The target is a YozE SAM-like protein from Actinomycetes: MSAIELPLNGFVDYLRTRGAARVDVANRHISQALEPYSPARDFYRRILSAILAGRRSGDDLAVLRHALAEAPPSRRGNYQAVVDGWRKLLPQLAGTEHVKVQTGRWHDHGLTVKVTPHLAYRLPDGRTEAMFLYLKADPLPAADAAAMLWIAAAAMPQACPGATPVIADVRRGKAFRKVPSGSDYPAWLAAEAGGYRQLRDRLTT

The starting binder is a nanobody, numbered sequentially along its chain: QVQLQESGGGLVQAGGSLRLSCAASGSPVSKAVITWYRQAPGKQREWVATMLTDGVVYYASSVEGRFTLSRDNAKNTVYLQMNSLKPEDTAVYYCNLIRRLRMYWGQGTQVTVSS

Here is the predicted structure of the unmutated complex.
């Protein structure tokens, strides 16, 4: 049986879903894998690109204001909330140097979770952080952030060697950094990966 | 070429029943994973039920106990029996078929449940 790949947020969506509704989650992952790629399907793509471009140029707020002005009216309110939250996080990045990121992978029970930080940076004190941007309107639950941090830490040697993960709940201006250290997380996540893999096998032919 | 054609939609009073059909050509329903979705105006598409190749069915909690998904392999058709219908079930219902790493959609059939 061939390995199945998901982005980190896709696996976390599965982790937060209960019962038979997990069939819907897995079906959506299958649909995304089978449908032709379309940039229009990514609601936050434009504002995410503007955040990253602003970081590269150092002219963060000007780039964000331009992106808001060009945003479709239907998306502008959500993009404004992202900008407002990102403004609260920007001071944490003061004096940082850009660090290149790659895709890392966490693998268990035939499931591969792709981990690609949105940005990474070296702090003035010499530490390196790799940041994942959560842009959705609903607050990121602490339990979801913890699972993301654990998986990201496991994949970090590939994604950004020497970095520690940061999950930014951008619209809240809040960052999560505490990687779970107990043995319960790897056991739990391995069991969940196995369950997801079995469900996907049942939904494909 | 695989094609799906839904039928059986219509207007029904709350508490009533309808049976939707999804007739497939170009692929046997017995070797495919069949899913029904529904979409009300202005809302995101909602998962309703999925039938696996071995006949096992999973239902969304909002329809479990009221809807029954079945298939007739000789007619190459899948049925969604909808009982105890509520105004909230009003939507366009779509049949979806997945086989051999390809996905196919029907055109949809309107179901309207009046109070």
């Amino acid at each position: 049986m061939s390995a199945i790949e998901l982005p980190l947020n896709g696996f976390v969506d599965y982790l937060r879903t209960r019962g038979a509704a997990r069939v819907d989650v897995a079906n959506r992952h299958i649909s995304q894998a089978l449908e032709p790629y379309s940039p229009a399907r990514d609601f936050y793509r434009r504002i995410l690109s503007a955040i990253l471009a602003g970081r590269r140029s150092g002219d963060d707020l000007a780039v964000l204001r331009h992106a808001l002005a060009e945003a479709p009216p239907s998306r502008r309110g959500n993009y404004q909330a992202v900008v407002d939250g990102w403004r609260k996080l920007l001071p944490q990045l003061a004096g940082t140097e850009h660090v290149k990121v790659q895709t890392g992978r966490w693998h268990d029970h035939g499931l591969t979770v792709k981990v690609t930080p949105h940005l990474a940076y070296r702090l003035p004190d010499g530490r390196t952080e790799a940041m994942f941007l959560y842009l959705k309107a609903d607050p990121l639950p602490a339990a979801d952030a913890a699972a993301m941090l654990w998986i990201a830490a496991a994949a970090m040697p590939q994604a950004c060697p020497g970095a520690t993960p940061v999950i930014a709940d951008v619209r809240r201006g809040k960052a999560f950094r505490k990687v779970p250290s107990g043995s319960d997380y790897p056991a739990w996540l391995a069991a969940e990966a196995g369950g997801y893999r079995q469900l996907r096998d049942r939904l494909t032919t | 070429q695989v094609q799906l054609q839904e039928s059986g939609g219509g207007l029904v009073q709350a508490g009533g029943s309808l049976r939707l059909s999804c007739a497939a050509s170009g692929s046997p329903v017995s070797k495919a994973v069949i899913t029904w979705y529904r979409q009300a105006p202005g809302k995101q598409r909602e998962w309703v039920a999925t039938m696996l190749t071995d006949g096992v069915v999973y239902y969304a909690s909002s329809v479990e106990g009221r809807f029954t998904l079945s298939r007739d392999n000789a007619k190459n058709t899948v049925y969604l029996q909808m009982n105890s219908l509520k105004p909230e079930d009003t939507a366009v219902y779509y049949c979806n078929l997945i086989r051999r790493l390809r996905m196919y959609w029907g055109q949809g059939t309107q179901v309207t449940v009046s109070s």

Every structure here is computed, and every verdict on binding comes from a prediction rather than a measurement.

Is the Pro28Ser mutant predicted to bind the target more tightly than the starting design? No, about as tightly. Neither proline nor serine keeps a steady hold on the target from this spot in the binder's CDR1, which probably explains the indifference. The swap is not kept.

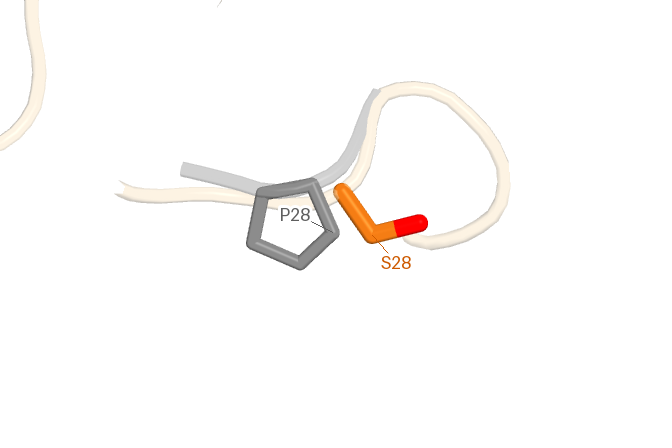
Pro28Ser has no target residue near enough to draw; close-ups show old side chains in gray, new ones in orange and target residues in blue. Dashes in these pictures mark polar contacts in a single prediction; the text goes by what most predictions agree on, which may be fewer bonds.

Does Thr50Ser weaken predicted binding? Yes, it does. In CDR2, Thr50 rests against the target's Val23 and hydrogen-bonds to its Asn27, whereas the mutant cannot be placed reliably. Serine keeps the hydroxyl but lacks the methyl group, which may supply packing and help aim the bond.

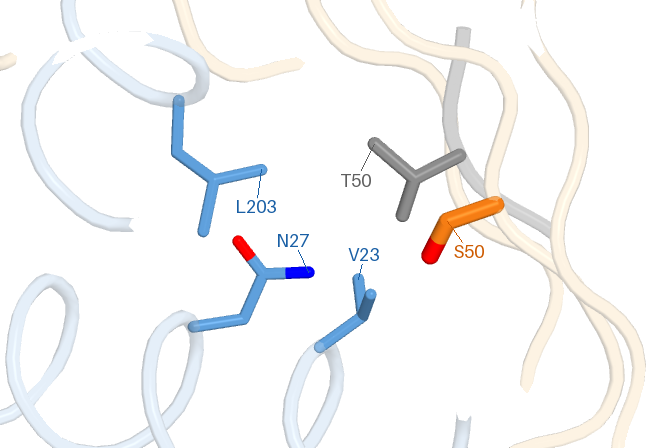
Thr50Ser beside the target's Val23, Asn27 and Leu203.

Would Lys31Arg with Tyr58Lys be expected to make the binder worse or better? Much worse. Lys31 in CDR1 only grazes the target's Thr205, while Tyr58 in CDR2 lies against its Val23. The mutant has no dependable bound model. Trading a broad ring for a flexible, charged chain beside valine is a plausible cause, though the two swaps cannot be separated.

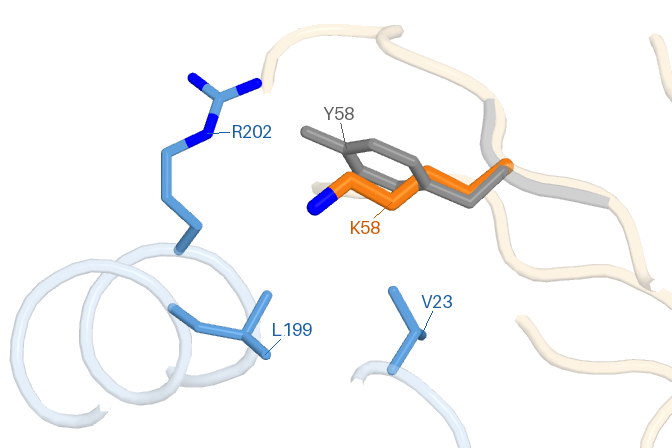
Tyr58Lys, overlaid on the earlier pose, with the target's Val23, Leu199 and Arg202.

Is the mutant with Thr35Asp and Arg100Glu modelled to bind more tightly than the best design so far? No, far less tightly, and its position is uncertain. Thr35 in CDR1 brushes the target's Asn27, and Arg100 in CDR3 makes a backbone hydrogen bond to its Thr205. Glutamate could in principle keep a backbone bond, so the added negative charge, at either site, may be the trouble.

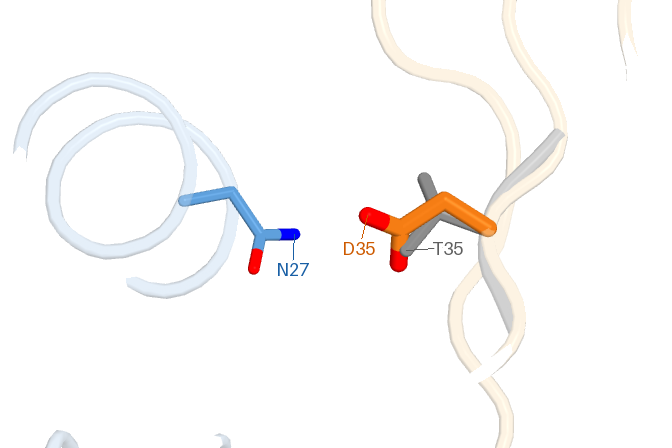
Thr35Asp, overlaid on the earlier pose, near the target's Asn27.

Do Leu101Ile and Met103Phe together weaken predicted binding? Yes, greatly. Both are in CDR3, where Leu101 skims the target's Leu34 and Met103 leans on its Ser31. The swaps stay hydrophobic, yet no convincing complex emerges. An earlier branch point or a rigid ring may fit poorly against this target helix.

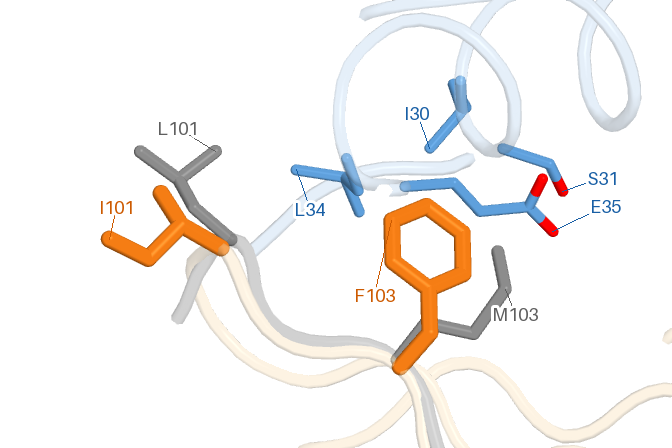
Met103Phe and Leu101Ile, overlaid on the earlier pose, with the target's Ile30, Ser31, Leu34 and Glu35.

Would Thr50Val make predicted binding worse or better? Much worse, with no trustworthy placement. Valine has nearly threonine's shape and could still meet the target's Val23, but it has no hydroxyl for Asn27. Alongside the serine result, this suggests that both the polar and nonpolar halves of threonine matter.

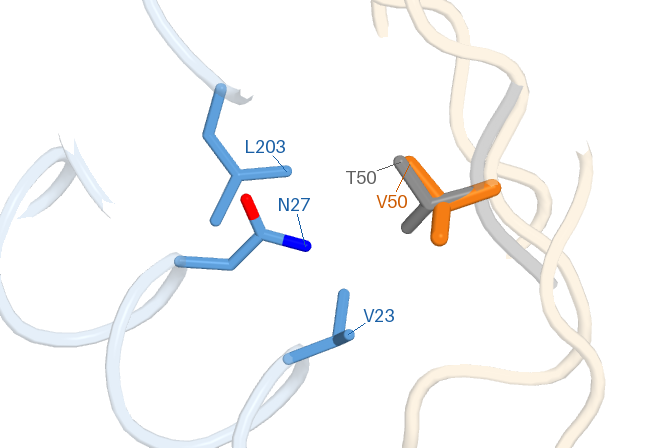
Thr50Val, overlaid on the earlier pose, with the target's Val23, Asn27 and Leu203.

Is the mutant with Leu52Glu and Arg99Tyr expected to bind more tightly than the best design so far? No, far less tightly. Leu52 in CDR2 nestles against the target's Arg202 and Leu203, while Arg99 in CDR3 hardly reaches its Thr205. How the mutant would sit is unresolved. Glutamate might seem a good partner for arginine, but it removes a greasy surface, and the tyrosine could also be responsible.

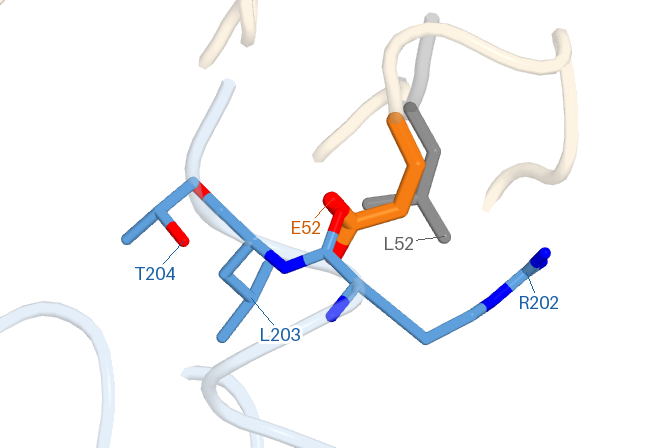
Leu52Glu, overlaid on the earlier pose, with the target's Arg202, Leu203 and Thr204.

Do Thr50Arg and Leu52Val weaken modelled binding? Yes, severely, leaving no reliable complex. Arginine is probably too long for threonine's place by the target's Val23 and Asn27, and valine may fall short of its Arg202 and Leu203. Either could account for the loss.

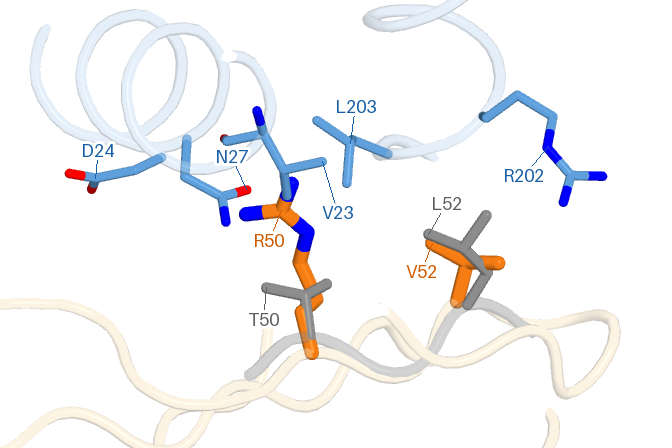
Thr50Arg and Leu52Val, overlaid on the earlier pose, with the target's Val23, Asp24, Asn27, Arg202 and Leu203.

Would Ile98Val make predicted binding worse or better? Much better. In CDR3, Ile98 lightly touches the target's Ile30 and Thr205, and valine is just as lightly in touch with Leu34, Leu203 and Thr205. Such faint contacts do not explain so large a gain. This mutant becomes the best design so far.

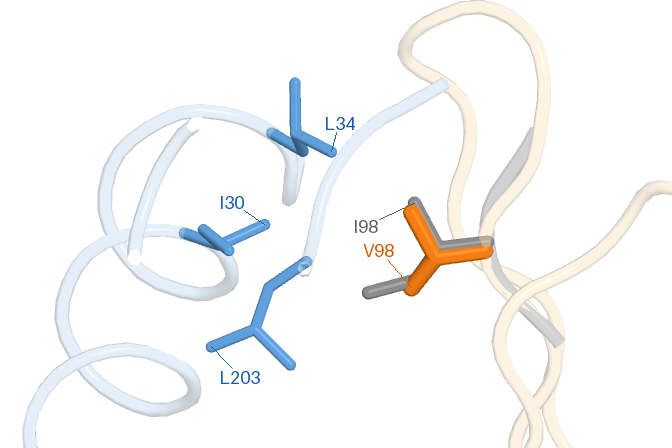
Ile98Val among the target's Ile30, Leu34 and Leu203.

Is the Tyr59Trp mutant predicted to bind more tightly than the best design so far? Yes, more tightly. Either ring at this CDR2 position only brushes the target's Ala20, and the binder's Leu52 loses its packing against the target's Leu203, so the contacts leave the gain unexplained. Trp59 is carried forward with Val98.

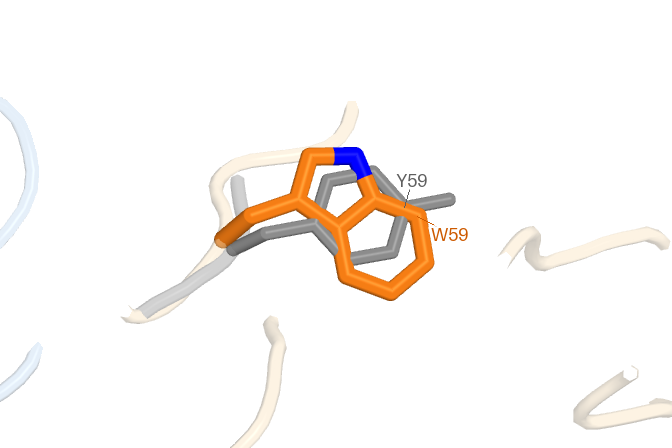
Tyr59Trp, with no target residue close enough to show.

Do Val98Arg and Leu101Met weaken predicted binding? No, they strengthen it. Where valine grazed the target's Leu203, Arg98 hydrogen-bonds to that residue's backbone and to Asn27, and lies along Ile30 and Leu34. Arginine suits such a mixed site, having a long hydrocarbon stem and a tip that donates hydrogen bonds. Met101 settles onto the target's Leu34, whereas leucine only skimmed it and Thr204.

Elsewhere, the binder's Arg100 regains its backbone bond to the target's Thr205, while its Met103 leaves the target's Ile30 and its Trp105 loses a hydrogen bond to the target's Glu35. Neither swap can be credited alone, and both are kept along with Trp59.

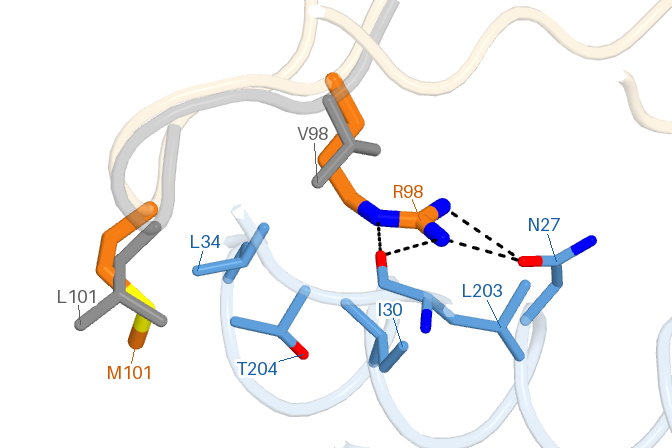
Val98Arg and Leu101Met with the target's Asn27, Ile30, Leu34, Leu203 and Thr204.

Would Asp54Ala be expected to make binding worse or better? Worse. Asp54 in CDR2 forms a salt bridge with the target's Arg202, and alanine makes no lasting contact. Losing that charge pair is the likely cost.

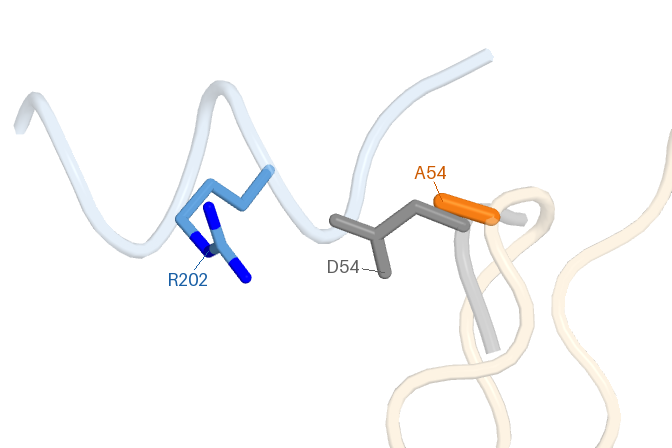
Asp54Ala near the target's Arg202.

Is the Tyr58Glu mutant modelled to bind more tightly than the best design so far? No, less tightly. Tyr58 now covers the target's Ala20 and Val23, but glutamate reaches only Val23. This nonpolar patch seems to prefer a broad ring to a charged chain, which also fits the earlier mutant containing Lys58.

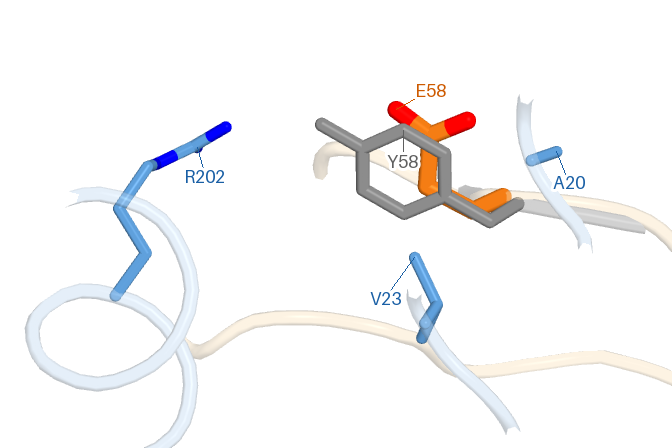
Tyr58Glu with the target's Ala20, Val23 and Arg202.

Does Thr50Gln weaken predicted binding? Yes, sharply, and the binding arrangement becomes uncertain. Glutamine can hydrogen-bond, but its longer chain probably cannot match threonine's fit against the target's Val23 and Asn27. Polarity alone does not appear to be enough.

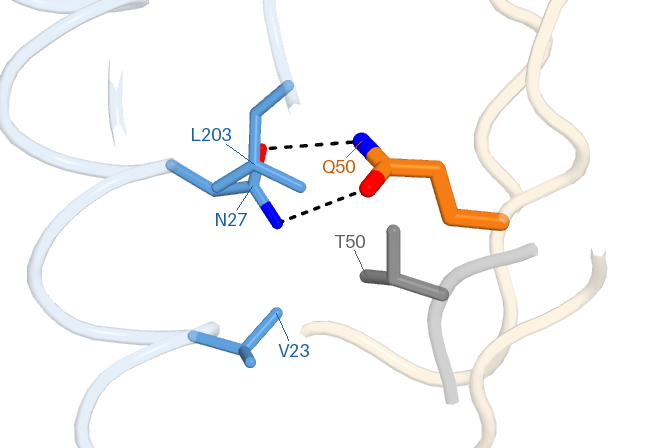
Thr50Gln beside the target's Val23, Asn27 and Leu203.

Would Arg98Tyr make modelled binding worse or better? Much worse, with no credible placement. A stiff ring is unlikely to follow arginine's path past the target's Ile30 and Leu34 while bonding to both Asn27 and the Leu203 backbone. Since little valine also did well here, awkward bulk may matter as well as lost bonds.

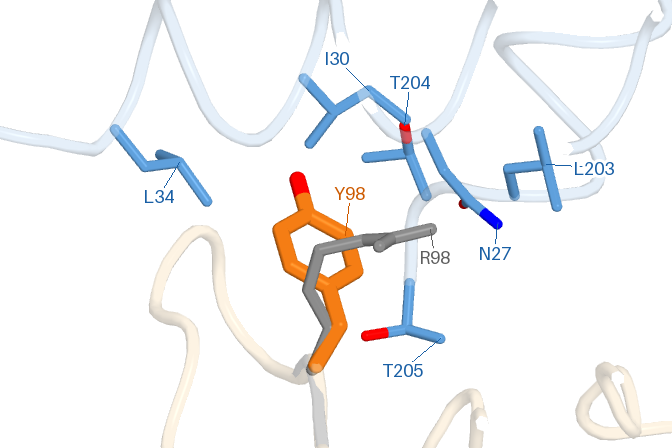
Arg98Tyr, overlaid on the earlier pose, with the target's Asn27, Ile30, Leu34, Leu203, Thr204 and Thr205.

Is the Asp54Leu mutant predicted to bind more tightly than the best design so far? No, far less tightly, and it cannot be positioned with confidence. Like alanine, leucine cannot form the salt bridge to the target's Arg202. Its greasy bulk beside that charge may explain the steeper fall.

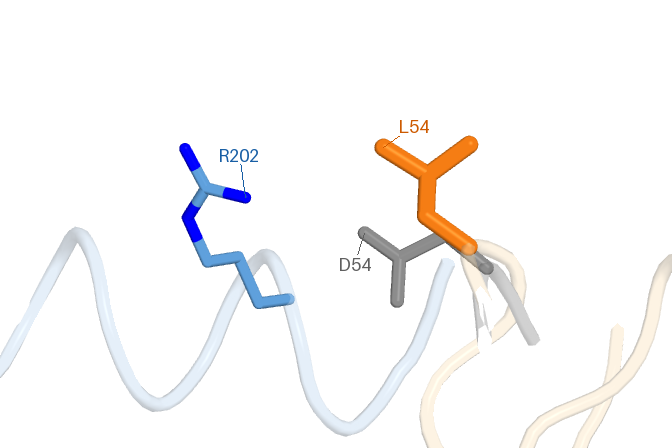
Asp54Leu near the target's Arg202.

The best design overall carries Tyr59Trp, Ile98Arg (by way of valine) and Leu101Met, and is predicted to bind far better than the starting nanobody: QVQLQESGGGLVQAGGSLRLSCAASGSPVSKAVITWYRQAPGKQREWVATMLTDGVVYWASSVEGRFTLSRDNAKNTVYLQMNSLKPEDTAVYYCNLRRRMRMYWGQGTQVTVSS

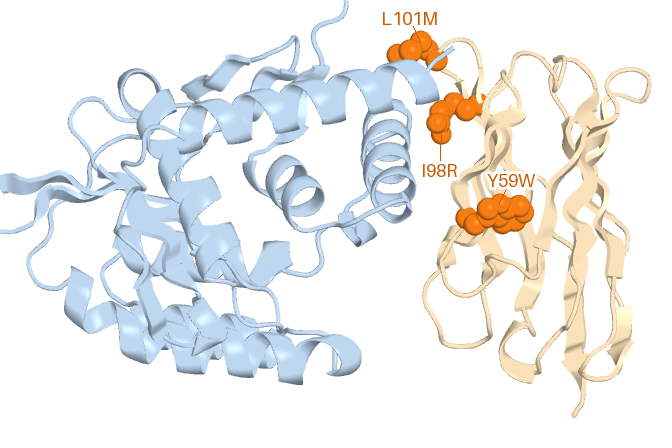
The final complex, with the target in pale blue, the binder in pale orange and side chains that differ from the start as orange spheres.

The predictions favor a binder that spans the target's helical face from Ala20 to Leu34 and also holds Arg202 to Thr205. At the Ala20 and Val23 end, they favor the binder's aromatic Tyr58, accompanied by framework Trp47, which also meets the target's Asp24 but was never varied. The binder's Thr50 offers a compact methyl and hydroxyl to the target's Val23 and Asn27, and every replacement tried fares worse. The target's Arg202 favors an acidic partner at binder position 54, with the binder's Leu52 packed alongside and its Val33 on the target's Leu203.

In CDR3, the favored design uses the long, flexible Arg98 to link the two target segments, methionines at 101 and 103 against the target's Leu34, and the Arg100 backbone to bond with the target's Thr205. Tryptophan is preferred at binder position 59, for unclear reasons. The predictions argue against altering the binder's Thr50, placing a nonpolar residue at 54, putting a charged chain at 58 or forcing an aromatic ring into 98.